Interviewer: The target is a stress-response A/B barrel domain-containing protein from Alcaligenaceae: MFRHIVMLSFHHPLPPGDHDEIVRMCQTIQNELAGVLELRFVTNSSDRAHSYTHAFVADFVDAAAHDEYQQAPAHLPLKQKISTLARQLIVLDYEA

The starting binder is a nanobody: QVQLQESGGGLVQAGGSLRLSCAVSGSIFSIHDSDWYRQAPGKQRELVASLTRRGSTNYADSVKGRFTITRDNAKNTVYLQMNSLKPEDTAVYYCHALHLISPRASIYRFYWGQGTQVTVSS

Structure prediction before any mutation:
Amino acid sequence: MFRHIVMLSFHHPLPPGDHDEIVRMCQTIQNELAGVLELRFVTNSSDRAHSYTHAFVADFVDAAAHDEYQQAPAHLPLKQKISTLARQLIVLDYEA
Amino acid sequence: QVQLQESGGGLVQAGGSLRLSCAVSGSIFSIHDSDWYRQAPGKQRELVASLTRRGSTNYADSVKGRFTITRDNAKNTVYLQMNSLKPEDTAVYYCHALHLISPRASIYRFYWGQGTQVTVSS
């Protein structure tokens, strides 16, 4: 199992409507791509979050499934949404 | 600091071609992901083409077979070759990049160019 965690900093506080849309996009991707075991978008509740208010937490069957996700057409709407809202991100990837 | 500068836009007749360039300056690290977006008047900015760090490409359905994204790492420049242009391709085209700013901490930042106008006349 390959785990992919992306902590995100946004230009502006994320509106609830955008948050909900991102959650729906995650569900669509998980339903369409068999190699995606789980894809969640969560709020960082830590008082040590700094500017990283949200995260994607994703589990893939393996590293190849993660590569397929990154290249998949199903990922493009989420990628486009994040690209217009996010300022920067930190990535943690590992084999579980 | 990192800056993205687009060039190559302009006015072209339908059926014509243009090549957009996006020069990346102010960085000591390679570009990770590179994209082209466009925004027509009154519309949301939309992804046109993407190129991953590993060279994989994706295109919007409306431009598949007509547009090609490429990268020249030696020149730190990203290109969009646009062929068989249609009036519907008229928009401001933006270069966008995800760029590594701290390798040890795996920190990446998004950068946008200022845009270049492409106008396709019938």

Where do they meet?

Designer: Numbering each chain sequentially, without an antibody scheme, the binder's CDR3 residues 106 to 110 pair backbone to backbone with the target strand from Arg87 to Val91. CDR1, CDR2 and the framework face a helical surface bearing target Gln71, Leu76, Lys79 and Gln80. Nothing here is measured in a lab: every structure and every outcome is a computed prediction.

Interviewer: The first step combines Ser50Lys, Ser56Ala and Ile107Arg. Ser50 grazes target Leu76 and Lys79, Ser56 hydrogen-bonds to target Gln71, and Ile107 rests on target Ile90. Might this variant be expected to bind more poorly?

Designer: Yes, far poorer binding is expected, and no reliable complex emerges. Two long, charged side chains near hydrophobic target residues may be the trouble, though no mutation is isolated. The starting design remains the current lead.

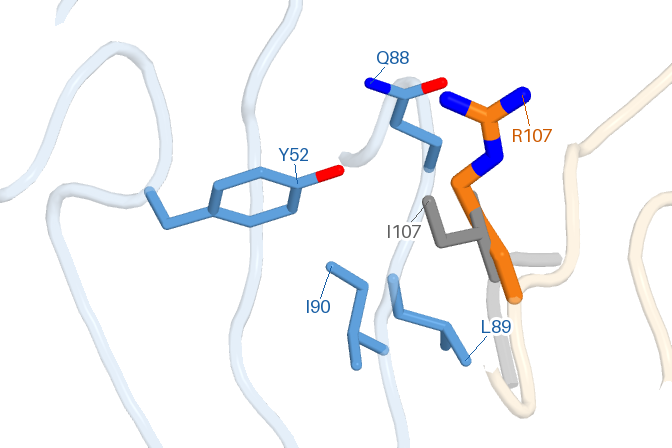
Ile107Arg beside target Tyr52, Gln88, Leu89 and Ile90, with the old side chain gray, the new one orange and target residues blue. Each close-up shows one of several predicted models, with close polar atoms joined by dashes; the text counts only contacts that most of the models share.

Interviewer: Binder Arg54 forms a salt bridge with target Asp67. Tighter or looser binding after Arg54Ser?

Designer: Neither, really, in the prediction, so it is not kept. The serine hydrogen-bonds to target Gln71, and binder Asp33 gains a salt bridge to target Lys79. The original bridge seems replaceable.

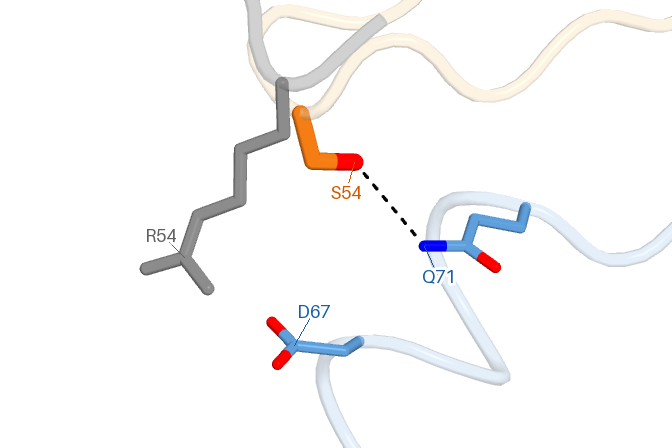
Arg54Ser with target Asp67 and Gln71.

Interviewer: Arg53, in CDR2, has no consistent contact with the target. As we decide what to keep, should the Arg53Ser variant bind worse than the current lead?

Designer: No, it is predicted to bind about the same, and the lead stands. Binder Asp33 again pairs with target Lys79, while binder Asn58 and Tyr108 each lose an interaction. The arginine itself probably contributes little.

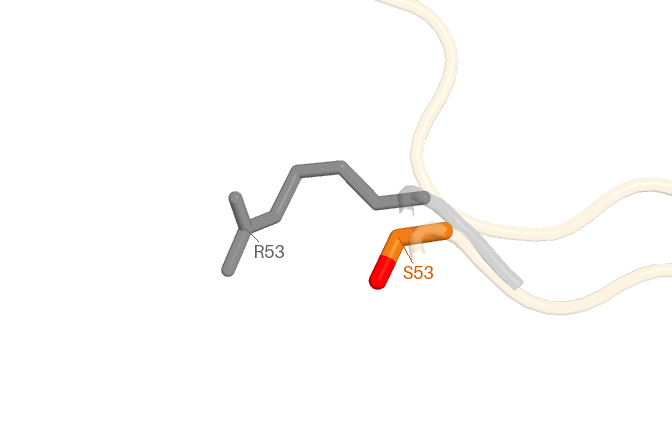
Arg53Ser, with no target residue near enough to draw.

Interviewer: Next come Ser50Phe, Ser106Trp, Ile107Phe and Phe110His. Ser50 skims the target's helical surface and Ile107 meets its Ile90. Ser106 and Phe110 make backbone hydrogen bonds with target Val91 and Arg87 respectively, and Phe110 nestles among target Ser83, Ala86, Arg87 and Leu89. Is this variant predicted to be the better binder?

Designer: No, predicted far worse, with no dependable placement, so it is dropped. Added bulk may crowd the interface, or the more polar histidine may suit the phenylalanine's niche poorly.

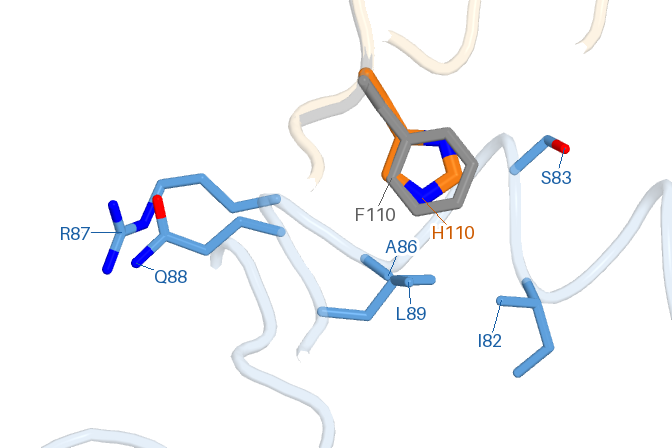
Phe110His among target Ile82, Ser83 and Ala86 through Leu89.

Interviewer: Binder Asn58 touches target Leu76 and hydrogen-bonds to the backbone of target Gln71. Binder Ile101 brushes target Gln88, to which binder Arg109 hydrogen-bonds, close to the like charge of target Arg87. Classify binding after Asn58Gly, Ile101Val and Arg109Gln as increased, decreased or unchanged.

Designer: Decreased, by prediction, so the lead stays. Gln109 keeps the hydrogen bond, but Gly58 and Val101 lose touch with the target. Those losses may outweigh any relief from charge repulsion.

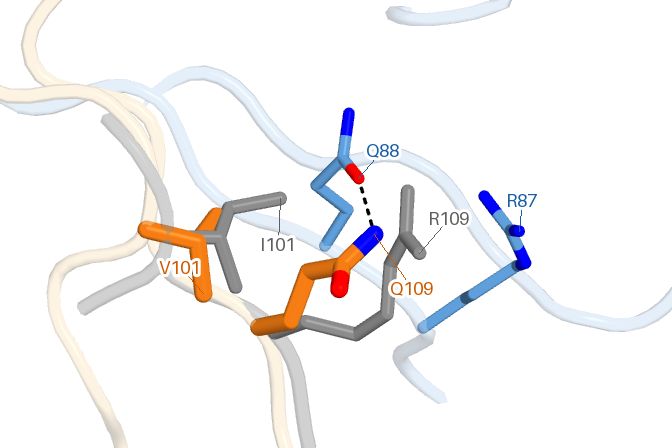
Arg109Gln and Ile101Val with target Arg87 and Gln88.

Interviewer: Binder Ser56 lies against target Gln71 and hydrogen-bonds to it. Might Ser56Arg be expected to weaken binding?

Designer: No, predicted binding is similar, and the lead is unchanged. The arginine bonds to the backbone of target Gln71 and reaches target Pro73. Binder Asp33 and Thr52 gain interactions while Asn58 loses its hydrogen bond, so the contacts appear to reshuffle without net benefit.

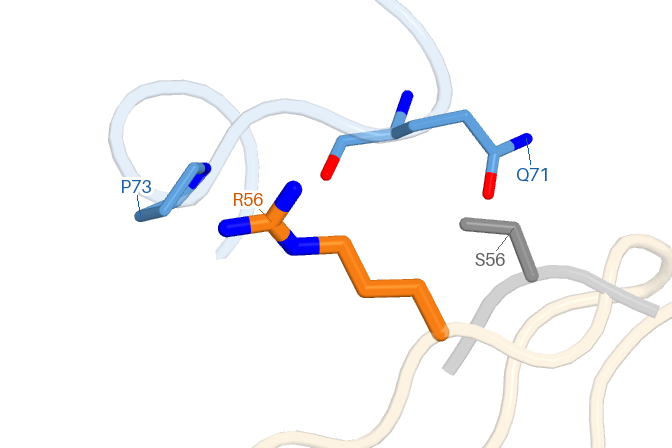
Ser56Arg with target Gln71 and Pro73.

Interviewer: Now Asp35Gln, Ser50Glu, Ser56Arg and Phe110Glu. Asp35 forms a salt bridge with target Lys79, the serines sit by target Leu76 and Gln71, and Phe110 lies between the target's helix and strand. Should this variant bind worse than the current lead?

Designer: Yes, far worse in the prediction, which finds no convincing arrangement, so we leave it. Ser56Arg is tolerated alone. Likelier causes are the removal of Asp35 or the placing of carboxylates against hydrophobic surface, where shedding their water is costly.

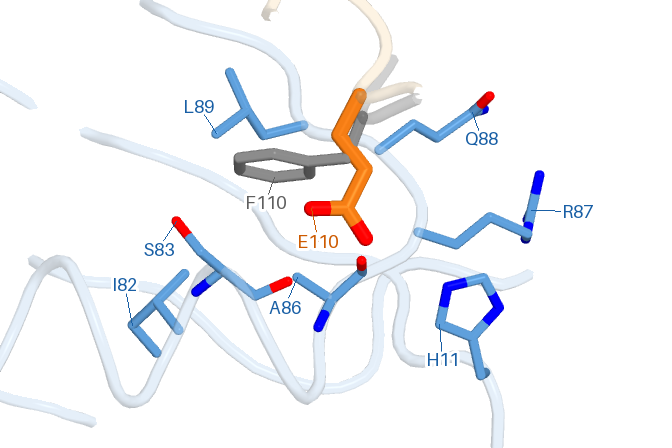
Phe110Glu laid onto the earlier design's pose, near target Ile82, Ser83, Ala86 and Leu89.

Interviewer: Take Ser50Asn, Leu98Phe and Arg109Lys. Ser50 only just reaches target Leu76 and Lys79, Leu98 leans on target Leu89, and Arg109 bonds to target Gln88. Is this predicted to be the better binder?

Designer: No, predicted worse, and it is set aside. Asn50 settles against target Leu76 and Phe98 still meets target Leu89, but Lys109 lacks the hydrogen bond. Binder Tyr108 also loses its packing against Leu89, perhaps displaced by the new ring, and CDR2's contacts with target Gln71 shift. Any of these could contribute.

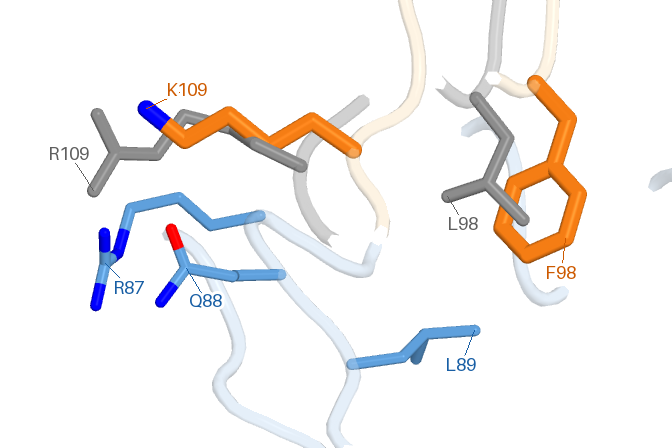
Arg109Lys and Leu98Phe with target Arg87, Gln88 and Leu89.

Interviewer: This step makes Arg54Gly, Ser56Ile, Ile107Phe and Phe110Tyr. The old residues meet, in order, the target's Asp67, its Gln71, its Ile90 and its niche around Ala86. Tighter or looser?

Designer: Tighter, as modelled, and this becomes the current lead. Phe107 spans target Gln88 and Ile90, Tyr110 keeps the niche and backbone bond, Ile56 rests on target Gln71, and Gly54 makes no lasting contact. Binder Asp33 takes over the bridge to target Lys79 from Asp35, while binder Tyr37 and His96 gain hydrogen bonds to target Gln80 and Ser83. Broader aromatic cover of the strand may help, but the credit belongs to the set.

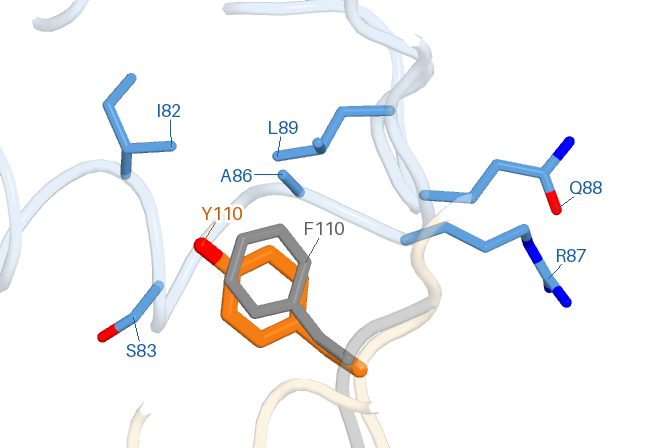
Phe110Tyr among target Ile82, Ser83 and Ala86 through Leu89.

Interviewer: Pro103, in CDR3, does not steadily engage the target. Would you classify binding after Pro103Ala as increased, decreased or unchanged?

Designer: Essentially unchanged in the prediction, so proline stays. Alanine finds no partner either, and the loop apparently does not need proline's rigidity.

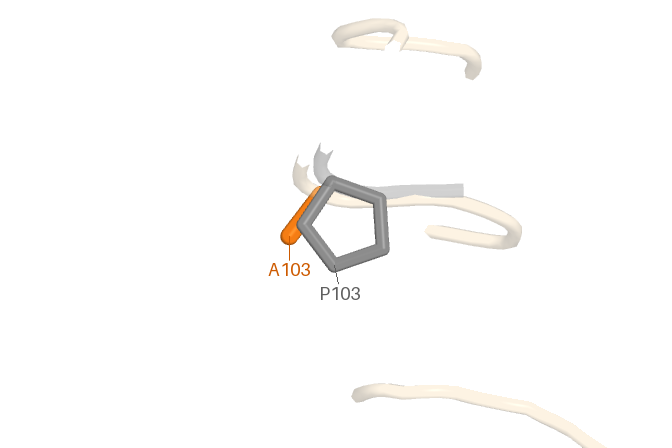
Pro103Ala, with no target residue within drawing range.

Interviewer: Binder Ser106 sits against target Val91, their backbones hydrogen-bonded. Might the Ser106Leu variant be expected to bind more poorly?

Designer: Yes, much poorer binding is expected, so serine stays. Leucine keeps both interactions, so the contacts do not explain the drop. Possibly a small polar residue better supports the loop's shape.

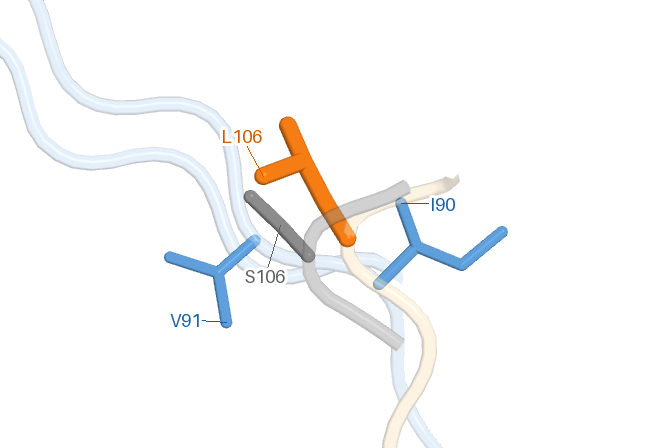
Ser106Leu with target Ile90 and Val91.

Interviewer: Consider Asp33Lys, Ala105Val and Tyr110Gln. Asp33 pairs with target Lys79, Ala105 grazes target Ile90, and Tyr110 lies against target Ser83, Ala86 and Leu89. In choosing what to keep, should we expect worse binding?

Designer: Yes, predicted far worse than the current lead, which stays. No trustworthy complex forms. Lys33 would plausibly repel target Lys79, and Gln110 gives up the ring's broad surface.

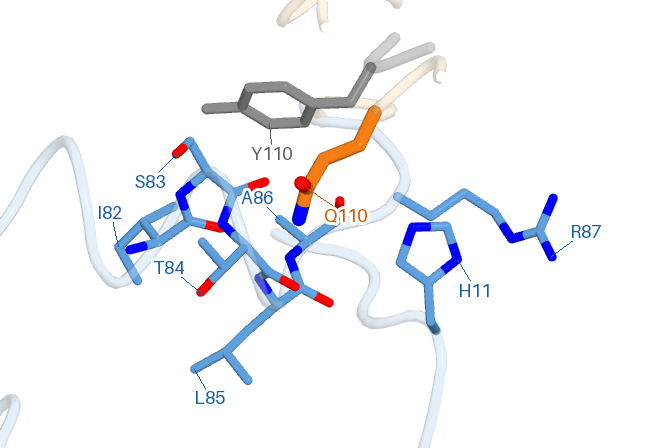
Tyr110Gln laid onto the earlier design's pose, near target His11 and Ile82 through Arg87.

Interviewer: What about Ser50Asn, His96Gln and Tyr108Met? Ser50 now brushes target Gln80, His96 touches target Ser83 and bonds to its backbone, and Tyr108 covers target Leu89 and Val91. Is this variant predicted to bind better?

Designer: No, predicted worse, and it is not adopted. Met108 keeps its packing and backbone bond with target Leu89 but loses Val91, and Gln96 only skims the helix. New contacts, including Asn50 against target Leu76, apparently fail to compensate.

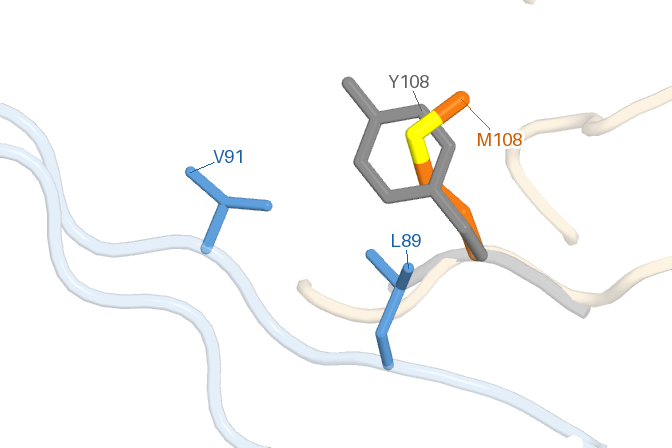
Tyr108Met with target Leu89 and Val91.

Interviewer: Binder Asn58 now lightly touches target Leu76, Phe107 covers target Gln88 and Ile90, Arg109 bonds to that Gln88, and Tyr110 occupies its niche. Classify the effect on binding of Asn58Asp, Phe107Ile, Arg109Glu and Tyr110Asp.

Designer: Greatly decreased, as computed, with no credible binding geometry, so the lead holds. Losing both rings while adding acidic groups probably undermines packing along the strand.

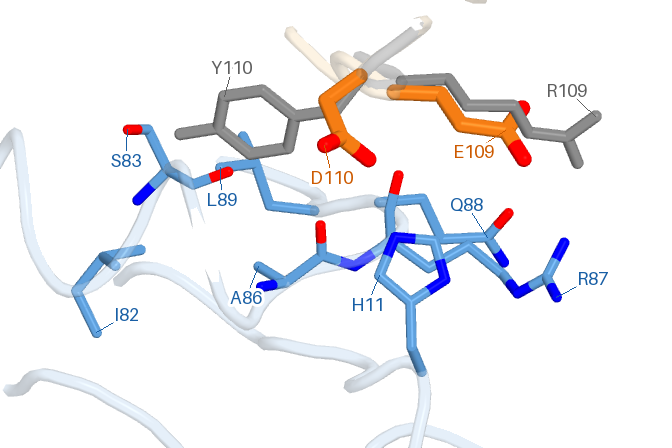
Tyr110Asp and Arg109Glu laid onto the earlier design's pose, near target Ser83 and Ala86 through Leu89.

Interviewer: Now Phe107Ile and Arg109Glu, at those same contacts with target Gln88 and Ile90, come with Ser102Asn and Pro103Ala, at positions with no regular partner. Tighter or looser?

Designer: Looser, in the prediction, so none carries forward from this step. Positions 102 and 103 stay unengaged, and Ile107 reaches only target Ile90. Glu109 still bonds to target Gln88 but gains no salt bridge with Arg87. Binder Ser106 and Tyr108 also lose packing, which suggests a poorer fit along the strand.

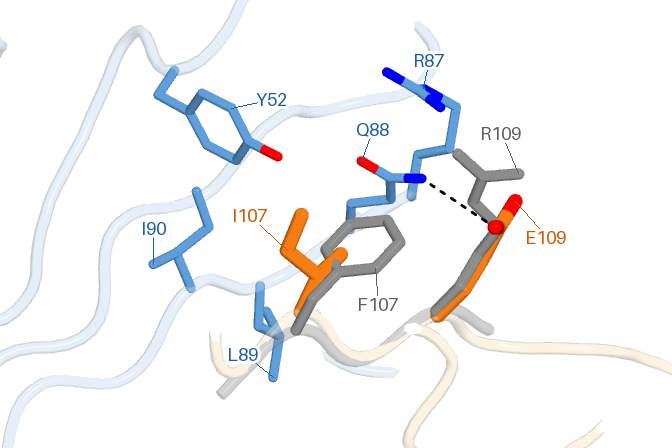
Phe107Ile and Arg109Glu with target Tyr52 and Arg87 through Ile90.

Interviewer: Tyr110Gln now comes alone, replacing the ring against target Ser83, Ala86 and Leu89. Before we keep or discard it, should it bind worse than the current lead?

Designer: Yes, far worse by prediction, and it is discarded. This mutation alone leaves the binder without a reliable placement. Glutamine could make the same backbone bond, so the ring's packing is probably what matters, which may also help explain the earlier combinations with polar residues here.

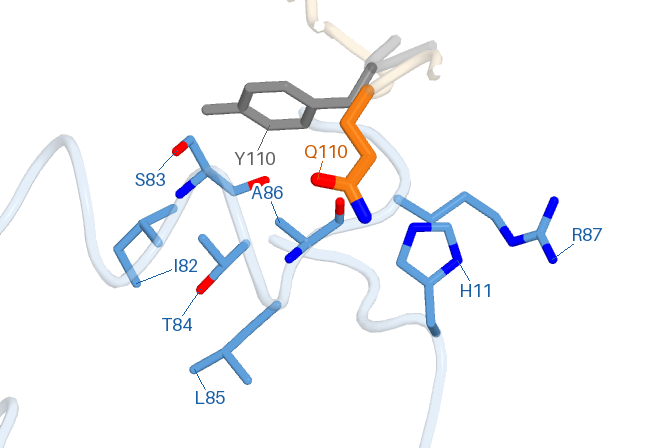
Tyr110Gln laid onto the earlier design's pose, beside target His11 and Ile82 through Arg87.

Interviewer: Next are Thr52Tyr, Arg53Ser and Ser102Asn. Thr52 makes glancing contact with target Leu76 and Lys79, and the others have no steady partner. Is this predicted to be the better binder?

Designer: Yes, predicted better, and all three enter the current lead. The binder's new Tyr52 lies against target Leu76 and Lys79 and hydrogen-bonds to target Gln80, which loses its bond to binder Tyr37. Ser53 and Asn102 remain unengaged, so the tyrosine's longer reach is the likeliest explanation, though it is not isolated.

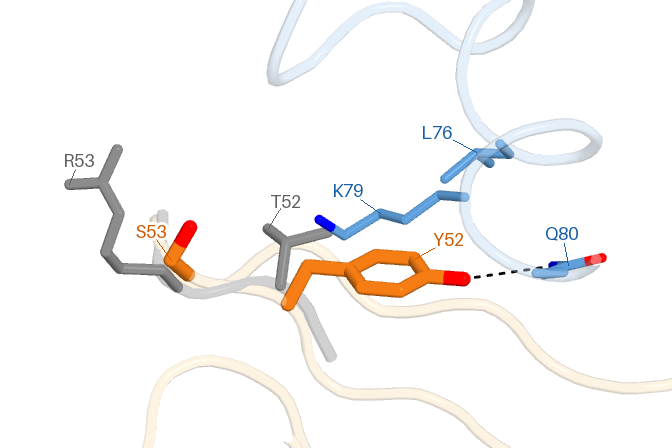
Thr52Tyr and Arg53Ser with target Leu76, Lys79 and Gln80.

Interviewer: Binder Asp33 bridges to target Lys79, Asp35 grazes target Ser83, and Arg109 bonds to target Gln88. After Asp33Glu, Asp35Gln and Arg109Thr, is binding increased, decreased or unchanged?

Designer: Sharply decreased, as modelled, so the lead stays. Glu33 keeps the salt bridge and Gln35 the faint contact, while Thr109 touches target Gln88 without the hydrogen bond. That loss may contribute, but the contacts hardly account for so large a fall.

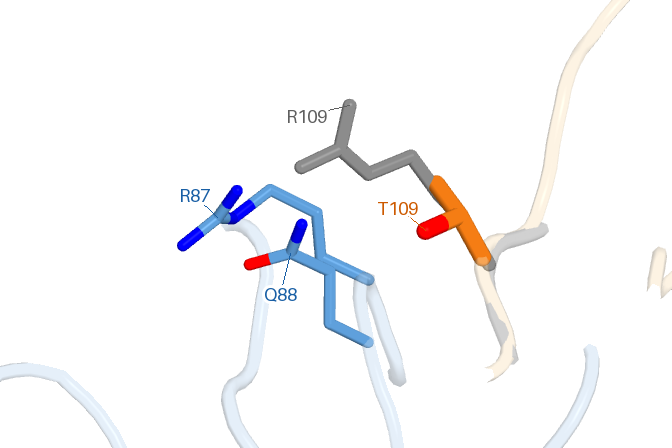
Arg109Thr with target Arg87 and Gln88.

Interviewer: His99, in CDR3, has no persistent target contact. Might the His99Leu variant be expected to bind more poorly?

Designer: No, it is predicted to bind better and becomes the current lead. Leucine does not engage the target either, so contacts offer no explanation. An effect on the loop's conformation is one possibility.

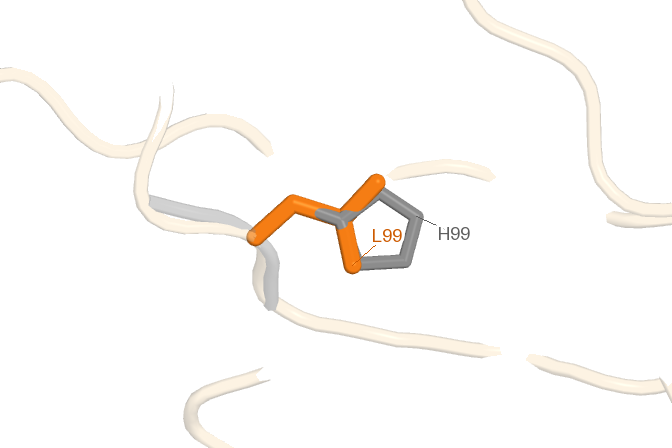
His99Leu, with no target residue close enough to show.

Interviewer: Which design comes out best overall?

Designer: That one, predicted to bind far better than the start. It carries Thr52Tyr, Arg53Ser, Arg54Gly, Ser56Ile, His99Leu, Ser102Asn, Ile107Phe and Phe110Tyr: QVQLQESGGGLVQAGGSLRLSCAVSGSIFSIHDSDWYRQAPGKQRELVASLYSGGITNYADSVKGRFTITRDNAKNTVYLQMNSLKPEDTAVYYCHALLLINPRASFYRYYWGQGTQVTVSS

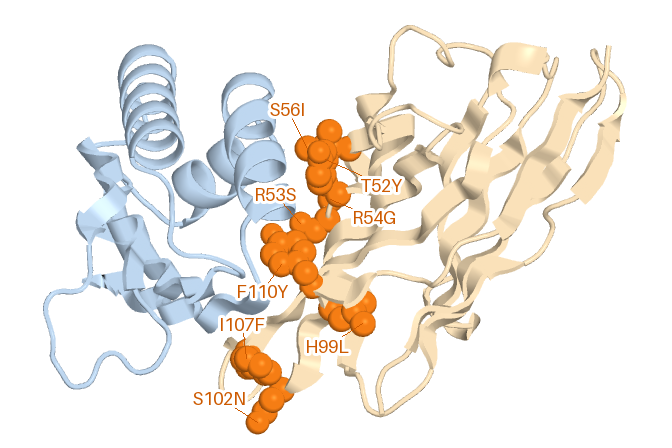
The whole final complex, with the target pale blue, the binder pale orange and side chains that differ from the start as orange spheres.

Interviewer: So what does this target want from a binder?

Designer: The predictions favor a CDR3 that pairs with the target backbone at Arg87, Leu89 and Val91 and covers that strand with aromatic rings at binder positions 107, 108 and 110. The evidence is clearest at 110, where phenylalanine or tyrosine fits beside target Ser83 and Ala86. They also favor small serine at 106, leucine at 99 and, less certainly, His96 against target Ser83 and Arg109 against target Gln88.

On the helical side, they favor binder Asp33 opposite target Lys79, binder Tyr52 across target Leu76 and Lys79, and binder Ile56 against target Gln71, although position 56 tolerates variety. The binder's arginines at 53 and 54 appear dispensable.

They argue against trading the ring at 110 for a polar or acidic side chain, and against leucine at 106. Every variant that enlarges Ser50 or replaces Arg109 is also predicted to bind worse, though always alongside other mutations, so those warnings are more tentative.